# Redesigning a nanobody against a Bacillus F5/8 type C domain protein

The surface covered by this nanobody was a face of β-strands, rich in aromatic and small polar side chains and bordered by loops. It belonged to an F5/8 type C domain-containing protein from Bacillus sp. FJAT-27231. Nothing here was measured; every structure and outcome was computed.

Target sequence: MTNGTWVNPQISSASYSDSYRGDPISNGQFIGWNAKSQYGWITLNFTEPQTFDSVKISAYGQPASSETYTLYKDGGIKIGQSTQMVSEAGSAFVIPVTSGTYSSLTIYVSVGVGQSWAEIQQVLLGFNN

Starting nanobody: QVQLQESGGGLVQAGGSLRLSCAKSGRTLRIFIMGWFRQAPGKEREFVAAIVFSDGITNYADSVKGRFTILRDKGMNTAYLQMNSLEPEDTAVYYCAALLQDDSGKTYYGFWGQGTQVTVSS

A model of the two together, with the target as the first chain:
Amino acid sequence: MTNGTWVNPQISSASYSDSYRGDPISNGQFIGWNAKSQYGWITLNFTEPQTFDSVKISAYGQPASSETYTLYKDGGIKIGQSTQMVSEAGSAFVIPVTSGTYSSLTIYVSVGVGQSWAEIQQVLLGFNN
Amino acid sequence: QVQLQESGGGLVQAGGSLRLSCAKSGRTLRIFIMGWFRQAPGKEREFVAAIVFSDGITNYADSVKGRFTILRDKGMNTAYLQMNSLEPEDTAVYYCAALLQDDSGKTYYGFWGQGTQVTVSS
């Protein structure tokens, strides 16, 4: 069971593959992103470097599906990966990552069911060793 | 400044092959992730294939697995989509999209190309 302190960091900009929703950033914070496909990527460029060893993802599966989240830090270096069953009502899970101070987080998401969409509702950073 | 340019589209008969290219112009920013998407008339744009340049991981839409291969060049400025066993249902405008990183690797930027038409006749 994870008990970390979670921060929704300030985001200077975001870039992503495709999107079914509008801008994933509002008032400098991530508010959600729908990849509009089985595979997609989103990068969150932090306003200031963030120190963390865990990422908490809240996501929505439509339909419910097995989803794989691969996380990359600055330089395109993988720092964590997790596969989770994500429900239609929503699921939240913690992904352990290589601890460090990073200027960005890139999430590459894949969904195991064709024609399903990956939708991320929340991305929080924290510590949960 | 930085642009993505698709090329290699055209008319081909069913069962044929085409190779699409997506080239990044400019000397700044390096490709981190590149993908191909397509849009047929009256349909929403859909994912086709992607490659993560840093670790070489590739993914394909179920509809193209085994027929399409995404490749990257040694210079890290170009990705290709090799399309074999083409079917009329593959007819679409094909777009490339990329996530590029600055020289330090700290900031990332997204770009889309203008698209290239692929038409597969039955």
């Amino acid at each position: 069971m994870t008990n970390g302190t979670w921060v929704n960091p300030q985001i200077s900009s975001a870039s992503y593959s495709d999107s079914y929703r509008g801008d994933p950033i509002s008032n400098g914070q991530f508010i959600g992103w729908n990849a509009k496909s089985q595979y997609g990527w989103i990068t969150l460029n932090f306003t200031e470097p963030q120190t963390f060893d865990s990422v908490k993802i809240s996501a929505y599966g439509q339909p419910a599906s097995s989803e794989t989240y691969t996380l990359y830090k600055d330089g395109g270096i993988k720092i964590g990966q997790s596969t989770q069953m994500v429900s239609e009502a929503g699921s939240a899970f913690v992904i352990p990552v290589t601890s460090g101070t990073y200027s960005s987080l890139t999430i590459y998401v894949s969904v195991g069911v064709g024609q399903s969409w990956a939708e991320i509702q929340q991305v929080l950073l924290g510590f949960n060793n | 400044q930085v642009q993505l340019q698709e090329s290699g589209g055209g008319l081909v008969q069913a069962g044929g092959s085409l190779r699409l290219s997506c080239a990044k112009s400019g000397r700044t920013l390096r490709i981190f992730i590149m993908g191909w998407f397509r849009q047929a008339p009256g349909k929403e744009r859909e994912f086709v294939a992607a490659i993560v340049f840093s670790d070489g991981i590739t993914n394909y839409a179920d509809s193209v697995k085994g027929r399409f291969t995404i490749l990257r060049d040694k210079g890290m400025n170009t990705a290709y989509l090799q399309m074999n066993s083409l079917e009329p249902e593959d007819t679409a405008v094909y777009y490339c999209a990329a996530l590029l990183q600055d020289d330090s690797g700290k900031t990332y930027y997204g770009f889309w190309g203008q698209g290239t038409q692929v038409t597969v006749s039955s």

Residues are numbered sequentially along each chain, without an antibody scheme. In the starting model, target Trp41 lay against binder Ile33, Phe37 and Leu99. CDR2 met target Tyr39, Tyr72 and Tyr108, while CDR3 reached from the target's Gly75–Gly76 loop to its Ser15. Framework residues Glu44 and Arg45 formed salt bridges with target Lys36 and Asp18. Each variant was made from, and compared with, the current lead, initially this starting nanobody.

Variant 1. Four binder replacements came together: Phe32 to Leu, Ile33 to Val, Gly35 to His and Gly105 to Ala. Phe32 had rested on target Tyr72, Gly76 and Thr106. Ile33 had contacted target Trp41, which Gly35 only grazed, and Gly105 had shared a backbone hydrogen bond with target Gly75. The set was predicted to destabilize the complex greatly. No reliable binding geometry emerged, and the loss could not be assigned to any one replacement.

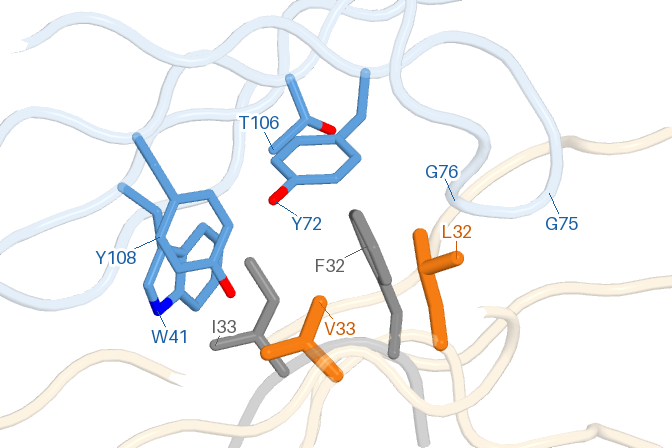
Binder Phe32 to Leu and Ile33 to Val, with old side chains gray, new ones orange, and target residues including Trp41, Tyr72 and Thr106 blue. Each close-up shows one of several predicted models, with close polar atoms joined by dashes; the description keeps to bonds found in a majority of the models.

Variant 2. Binder Ile33 to Trp enlarged a side chain that had leaned on target Trp41. This was expected to reduce affinity sharply. The nanobody could no longer be placed with confidence, perhaps because an indole was too bulky for the space beside the target's own tryptophan.

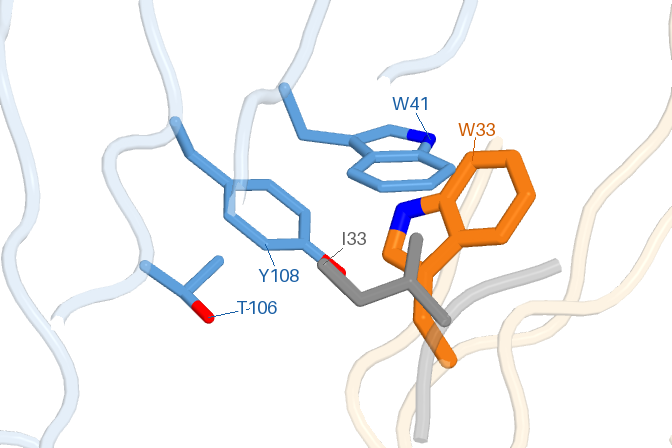
Binder Ile33 to Trp, with target Trp41, Thr106 and Tyr108.

Variant 3. Binder Phe32 to Val exchanged the ring lying on target Tyr72, Gly76 and Thr106 for a short, branched group. By the score, the result was far inferior. Its pose was uncertain, but valine probably could not span the patch that the flat ring had covered.

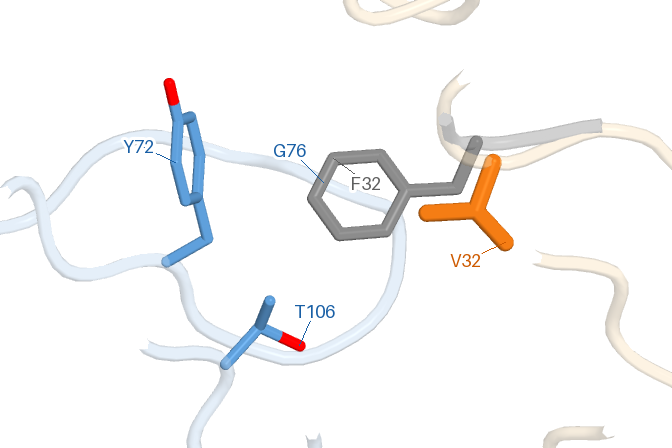
Binder Phe32 to Val, with target Tyr72, Gly76 and Thr106.

Variant 4. Binder Phe32 to Leu was combined with Asn59 to Thr, Gly105 to Leu and Gly110 to Asp. Phe32 had covered the target's Tyr72 patch, and Asn59 had touched target Tyr39 and hydrogen-bonded to target Tyr108. The two glycine backbones had bonded to target Gly75 and Ser15, respectively. A large reduction in affinity was expected. With no dependable model of the complex, the cause remained open.

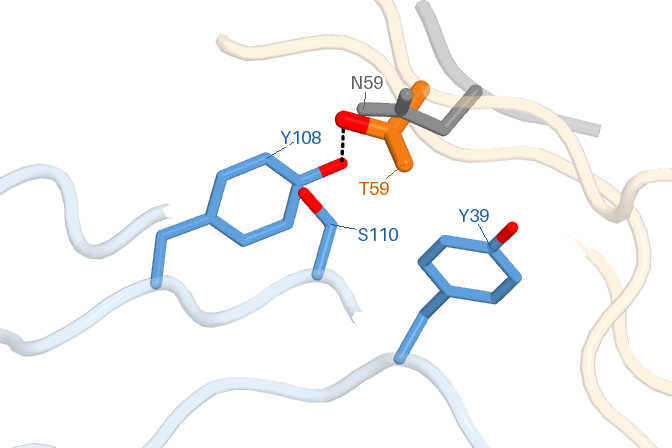
Binder Asn59 to Thr, with target Tyr39, Tyr108 and Ser110.

Variant 5. The binder received Phe32 to Leu, Asn59 to Tyr, Ala97 to Lys and Gly105 to Asn. Ala97 had only brushed target Trp41, while the others had made the contacts just described. The prediction was a strongly destabilized complex. No pose was convincing; a long, charged lysine beside Trp41 may have contributed, but it was not tested alone.

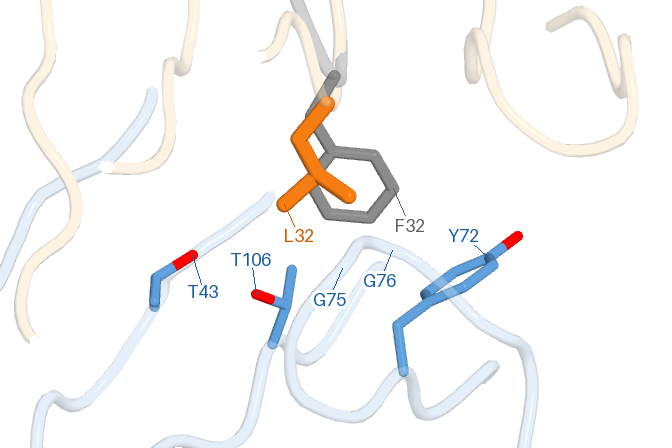
Binder Phe32 to Leu, with target Thr43, Tyr72, Gly75, Gly76 and Thr106.

Variant 6. Binder Gln101 to Ser shortened a CDR3 side chain that had rested against target Gly75. This variant was superior by the score and became the current lead. Ser101 made no persistent target contact in this model, so the contacts did not explain the gain. A smaller residue may have let the loop settle more easily.

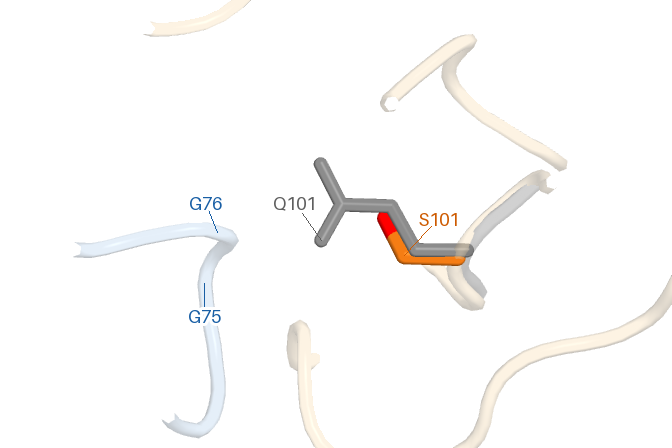
Binder Gln101 to Ser, with target Gly75 and Gly76.

Variant 7. Binder Ile33 to Phe came with Asp55 to Gly, Tyr109 to Asp and Gly110 to Arg. Ile33 had contacted target Trp41, and Asp55 had hydrogen-bonded to target Tyr72. Tyr109 had skimmed target Ser15, to which the Gly110 backbone bonded. Together they were expected to reduce affinity greatly. The model gave no trustworthy placement, leaving the four effects unresolved.

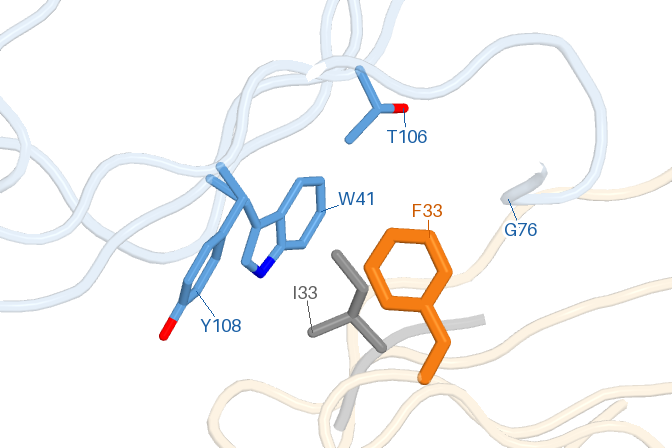
Binder Ile33 to Phe, with target Trp41, Gly76, Thr106 and Tyr108.

Variant 8. Binder Phe32 to Gln put a flexible amide where the ring had met target Tyr72, Gly76 and Thr106. It was predicted to destabilize the complex severely. Gln32 kept only the Gly76 contact. Binder Leu99 now reached target Thr106, but binder Lys106 lost a backbone hydrogen bond that the current lead made to target Ser104. Taken with the valine result, this suggested that position 32 needed a broad hydrophobic face.

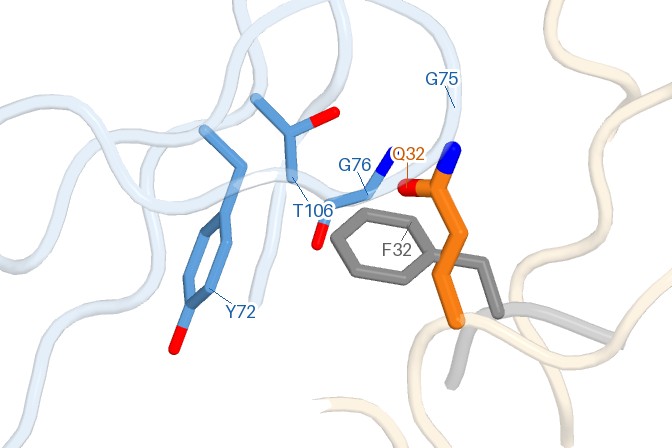
Binder Phe32 to Gln, with target Tyr72, Gly75, Gly76 and Thr106.

Variant 9. Binder Gly110 to Tyr added a side chain where only the backbone had bonded to target Ser15. The score placed it far inferior to the current lead. The tyrosine touched target Tyr16, Ser17 and Trp41 and hydrogen-bonded to the Ser17 backbone, and binder Ala50 also reached Trp41. However, CDR3 lost its backbone bonds to target Ser15, Asn45 and Ser104, and binder Leu99 left target Thr43. The ring probably won its contacts by displacing the loop.

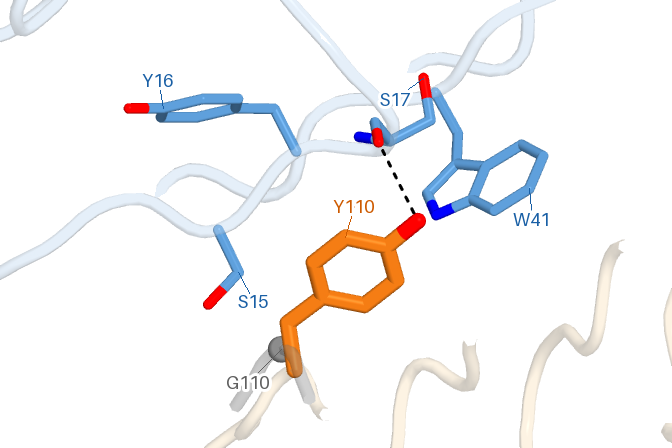
Binder Gly110 to Tyr, with target Ser15, Tyr16, Ser17 and Trp41.

Variant 10. The binder replacements were Met34 to Val, Ile57 to Lys, Asp103 to Ser and Tyr108 to Ser. Met34 and Ile57 had grazed target Trp41 and Tyr72, respectively, and Asp103 had no lasting contact. Binder Tyr108 had lain on target Thr43 and Ser104, hydrogen-bonding to the target's Gly75 and Gly76 backbones and, through its own backbone, to target Asn45. The combination was expected to enhance affinity, and all four were carried forward. Ser108 kept the Thr43 and Asn45 contacts, suggesting that the ring was dispensable here. Binder Lys57 now lay against target Tyr108, and binder Phe37 reached target Ser17, while Val34 and Ser103 of the binder added no contacts. Lysine's long chain suits an aromatic face and may have helped, though its share was not isolated.

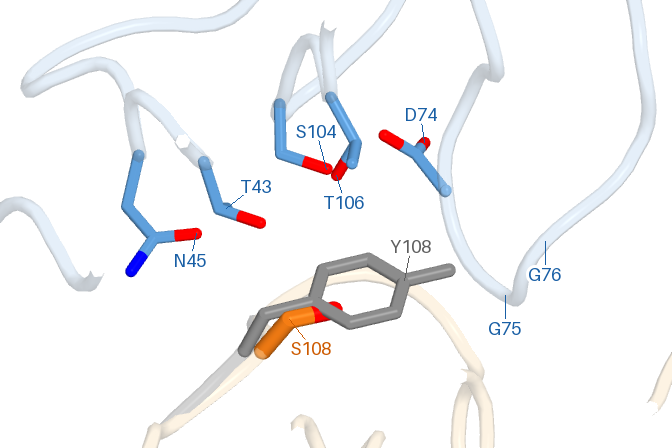
Binder Tyr108 to Ser, with target residues including Thr43, Asn45, Gly75 and Ser104.

Variant 11. Binder Ile33 to Phe was joined by Ser101 to Pro and Asp102 to Ser. Ile33 had sat on target Trp41, Ser101 had brushed target Gly75, and Asp102 had no regular partner. Predicted stability fell steeply. Phe33 touched target Trp41, Tyr72, Thr106 and Tyr108, yet binder Phe37, Asp55 and Leu99 lost their respective contacts with target Trp41, Tyr72 and Thr43. The larger ring may have wedged the surfaces apart, or proline may have strained CDR3.

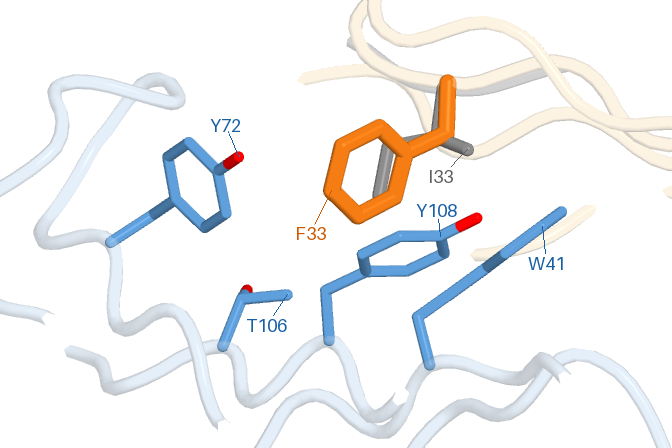
Binder Ile33 to Phe, with target Trp41, Tyr72, Thr106 and Tyr108.

Variant 12. The binder took Leu29 to Phe, Asp102 to Ser and Gly110 to Asn. Of the old residues, only Gly110 had steadily engaged the target, through its backbone bond to Ser15. Predicted to stabilize the complex, the trio gave the new current lead. Asn110 kept that bond, touched target Ser15 and Tyr16, and hydrogen-bonded to the Tyr16 backbone and to target Trp41. Binder Ala50 reached Trp41 and binder Trp112 bonded to the target's Ser17 backbone, although binder Phe37 and Leu99 left target Ser17 and Thr43. Since Phe29 and Ser102 made no steady contact, the compact amide was the likeliest contributor, but it was never tested alone.

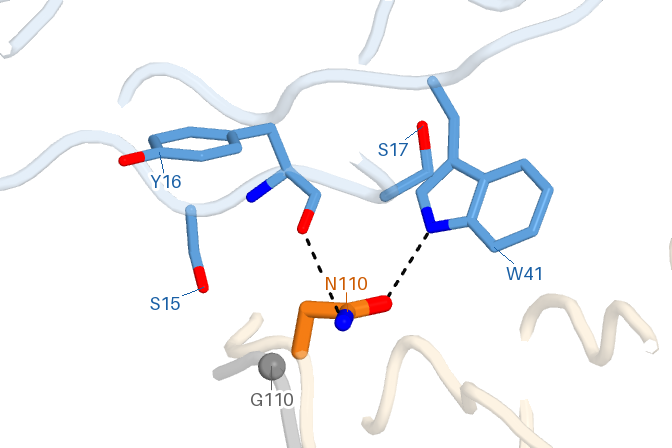
Binder Gly110 to Asn, with target Ser15, Tyr16, Ser17 and Trp41.

Variant 13. Binder Ile33 to Gln, Gly105 to Phe, Ser108 to Met and Tyr109 to Leu were made together. Ile33 had met target Trp41, Gly105 target Gly75, and Ser108 target Thr43 and Asn45, while Tyr109 had skirted target Ser13, Ser15 and Asn45. The variant proved far inferior by the score. Its position on the target was too uncertain for contacts to offer an explanation.

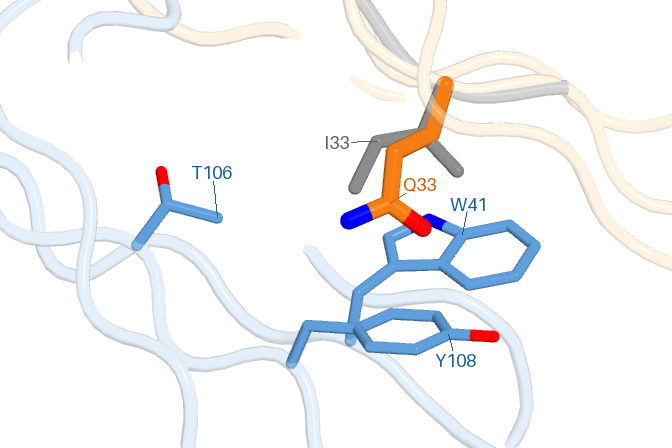
Binder Ile33 to Gln, laid onto the earlier design's pose, with target Trp41, Thr106 and Tyr108.

Variant 14. Binder Tyr109 to Gly removed a ring in only glancing contact with target Ser13, Ser15 and Asn45. The replacement was expected to reduce affinity. Gly109 gained a backbone bond to Ser15, and binder Phe47, Ser54 and Asp55 settled against target Trp41, Gly76 and Tyr72. However, binder Glu44 lost its salt bridge to target Lys36, and binder Lys106 left target Ser103. The tyrosine may have helped to shape CDR3, a role that flexible glycine would fill poorly.

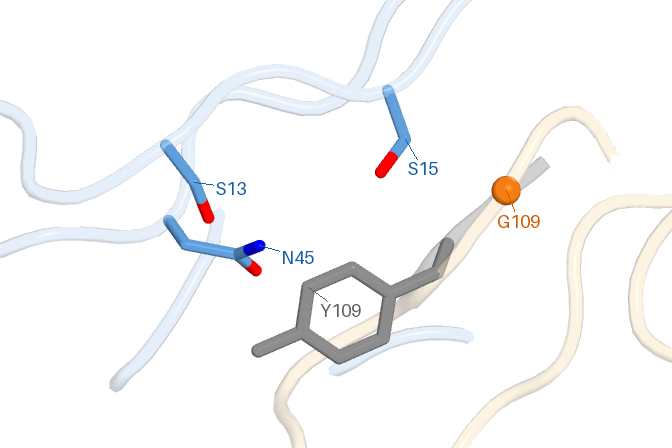
Binder Tyr109 to Gly, with target Ser13, Ser15 and Asn45.

Variant 15. Binder Ser54 to Ala accompanied Ser108 to Thr and Tyr109 to Phe. Ser54 had hydrogen-bonded to the target's Gly76 backbone, Ser108 had engaged target Thr43 and Asn45, and Tyr109 had lain loosely near target Ser15. The complex was predicted to be destabilized. Thr108 and Phe109 reproduced the old contacts, but Ala54 could not make the bond. Binder Asp55 also lost target Tyr72, and binder Lys106 lost target Ser103 and Ser104. The missing Ser54 hydroxyl was a plausible but unproven cause.

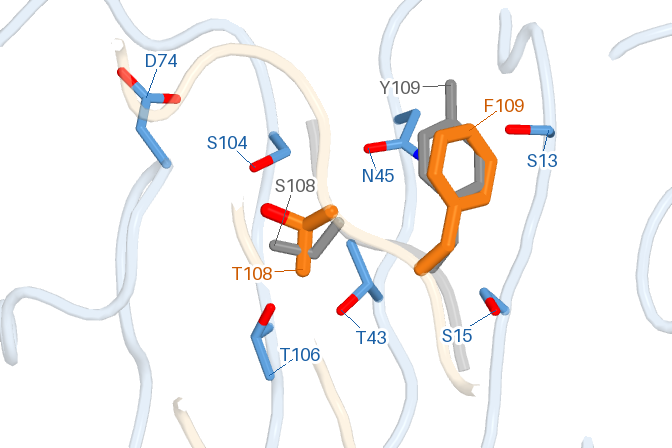
Binder Ser108 to Thr and Tyr109 to Phe, with target residues including Ser13, Ser15, Thr43 and Asn45.

Variant 16. The binder carried Lys57 to Ser, Ser101 to Pro, Lys106 to Arg and Asn110 to Ala. In the current lead, Lys57 had rested on target Tyr108, and Ser101 had come to hydrogen-bond with the target's Gly75 backbone. Lys106 had engaged target Ser103 and Ser104, and Asn110 target Ser15, Tyr16 and Trp41. Expected affinity was greatly reduced. Arg106 preserved its contacts, but Ser57 had no steady partner, Pro101 lost its hydrogen bond, and Ala110 retained only Ser15. Binder Trp112 also parted from target Ser17. These losses probably added up.

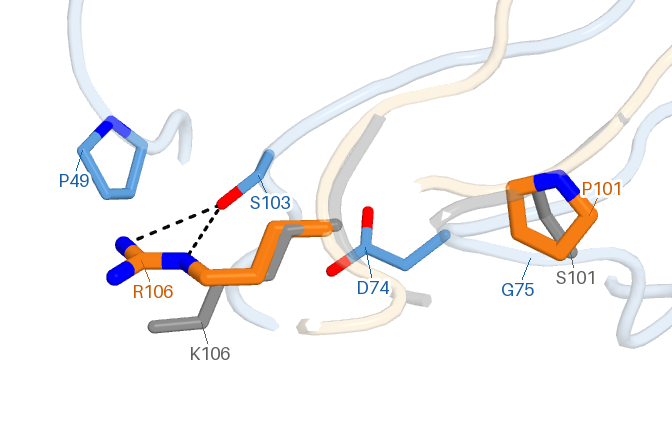
Binder Lys106 to Arg and Ser101 to Pro, with target Pro49, Asp74, Gly75 and Ser103.

Variant 17. Binder Ile33 to Val, Leu99 to Ala and Tyr109 to Ser shortened two side chains on target Trp41 and one near target Ser15. A large destabilization was predicted. Val33 and Ala99 still reached Trp41, and Ser109 touched target Tyr16. Binder Ala50, Gly105 and Lys106, however, lost their contacts with target Trp41, Gly75 and Ser103. Thinner packing around the tryptophan, a looser CDR3, or both may have been responsible.

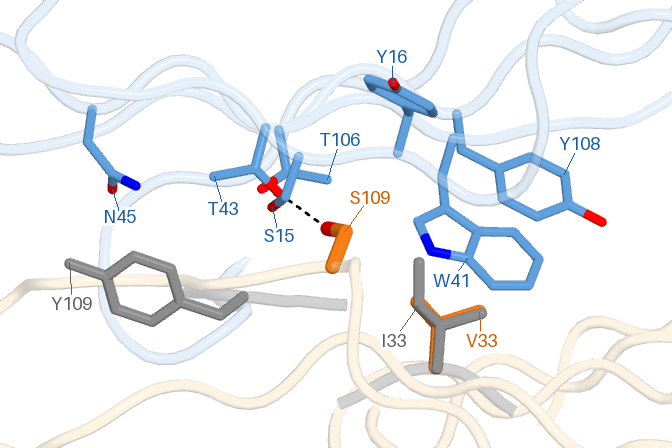
Binder Tyr109 to Ser and Ile33 to Val, with target residues including Ser15, Tyr16 and Trp41.

The best design overall was variant 12, which had a confidently modelled interface and was far superior to the start by the score. It carried Leu29 to Phe, Met34 to Val, Ile57 to Lys, Gln101 to Ser, Asp102 to Ser, Asp103 to Ser, Tyr108 to Ser and Gly110 to Asn.

Final nanobody: QVQLQESGGGLVQAGGSLRLSCAKSGRTFRIFIVGWFRQAPGKEREFVAAIVFSDGKTNYADSVKGRFTILRDKGMNTAYLQMNSLEPEDTAVYYCAALLSSSSGKTSYNFWGQGTQVTVSS

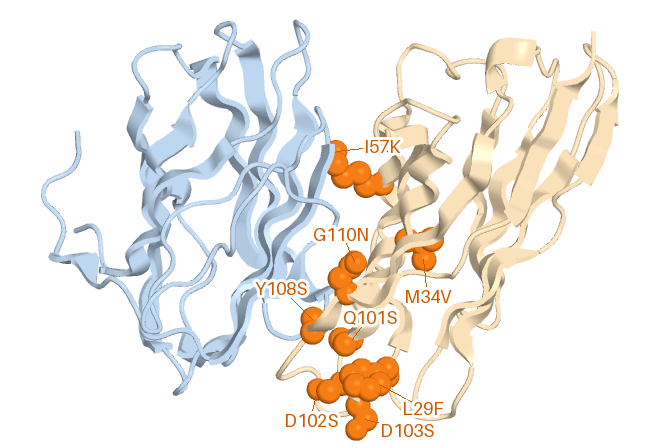
The whole final complex, with the target pale blue, the binder pale orange and side chains that differ from the start as orange spheres.

Against this target, the predictions favored a closely fitted hydrophobic center. Binder position 32 was best served by a phenyl ring over target Tyr72, Gly76 and Thr106, and position 33 by a medium-sized isoleucine on target Trp41, supported by binder Phe37, Ala50 and Leu99. Around that center, they favored keeping the hydrogen bonds of binder Ser54, Asp55 and Asn59 and the framework salt bridges, with binder Lys57 lying along target Tyr108.

In CDR3, the predictions favored serine at 101, tyrosine at 109, and intact backbone bonds to target Ser15, Asn45, Gly75 and Ser104. Glycine at 105, serine at 108 and asparagine at 110 were also favored, although that evidence, like that for CDR2, came from combined replacements. The clearest things to avoid were a small or polar residue at 32, a bulky aromatic at 33 or 110, and glycine at 109. In these models, the extra contacts of a large side chain did not make up for disturbing the hydrogen bonds around it.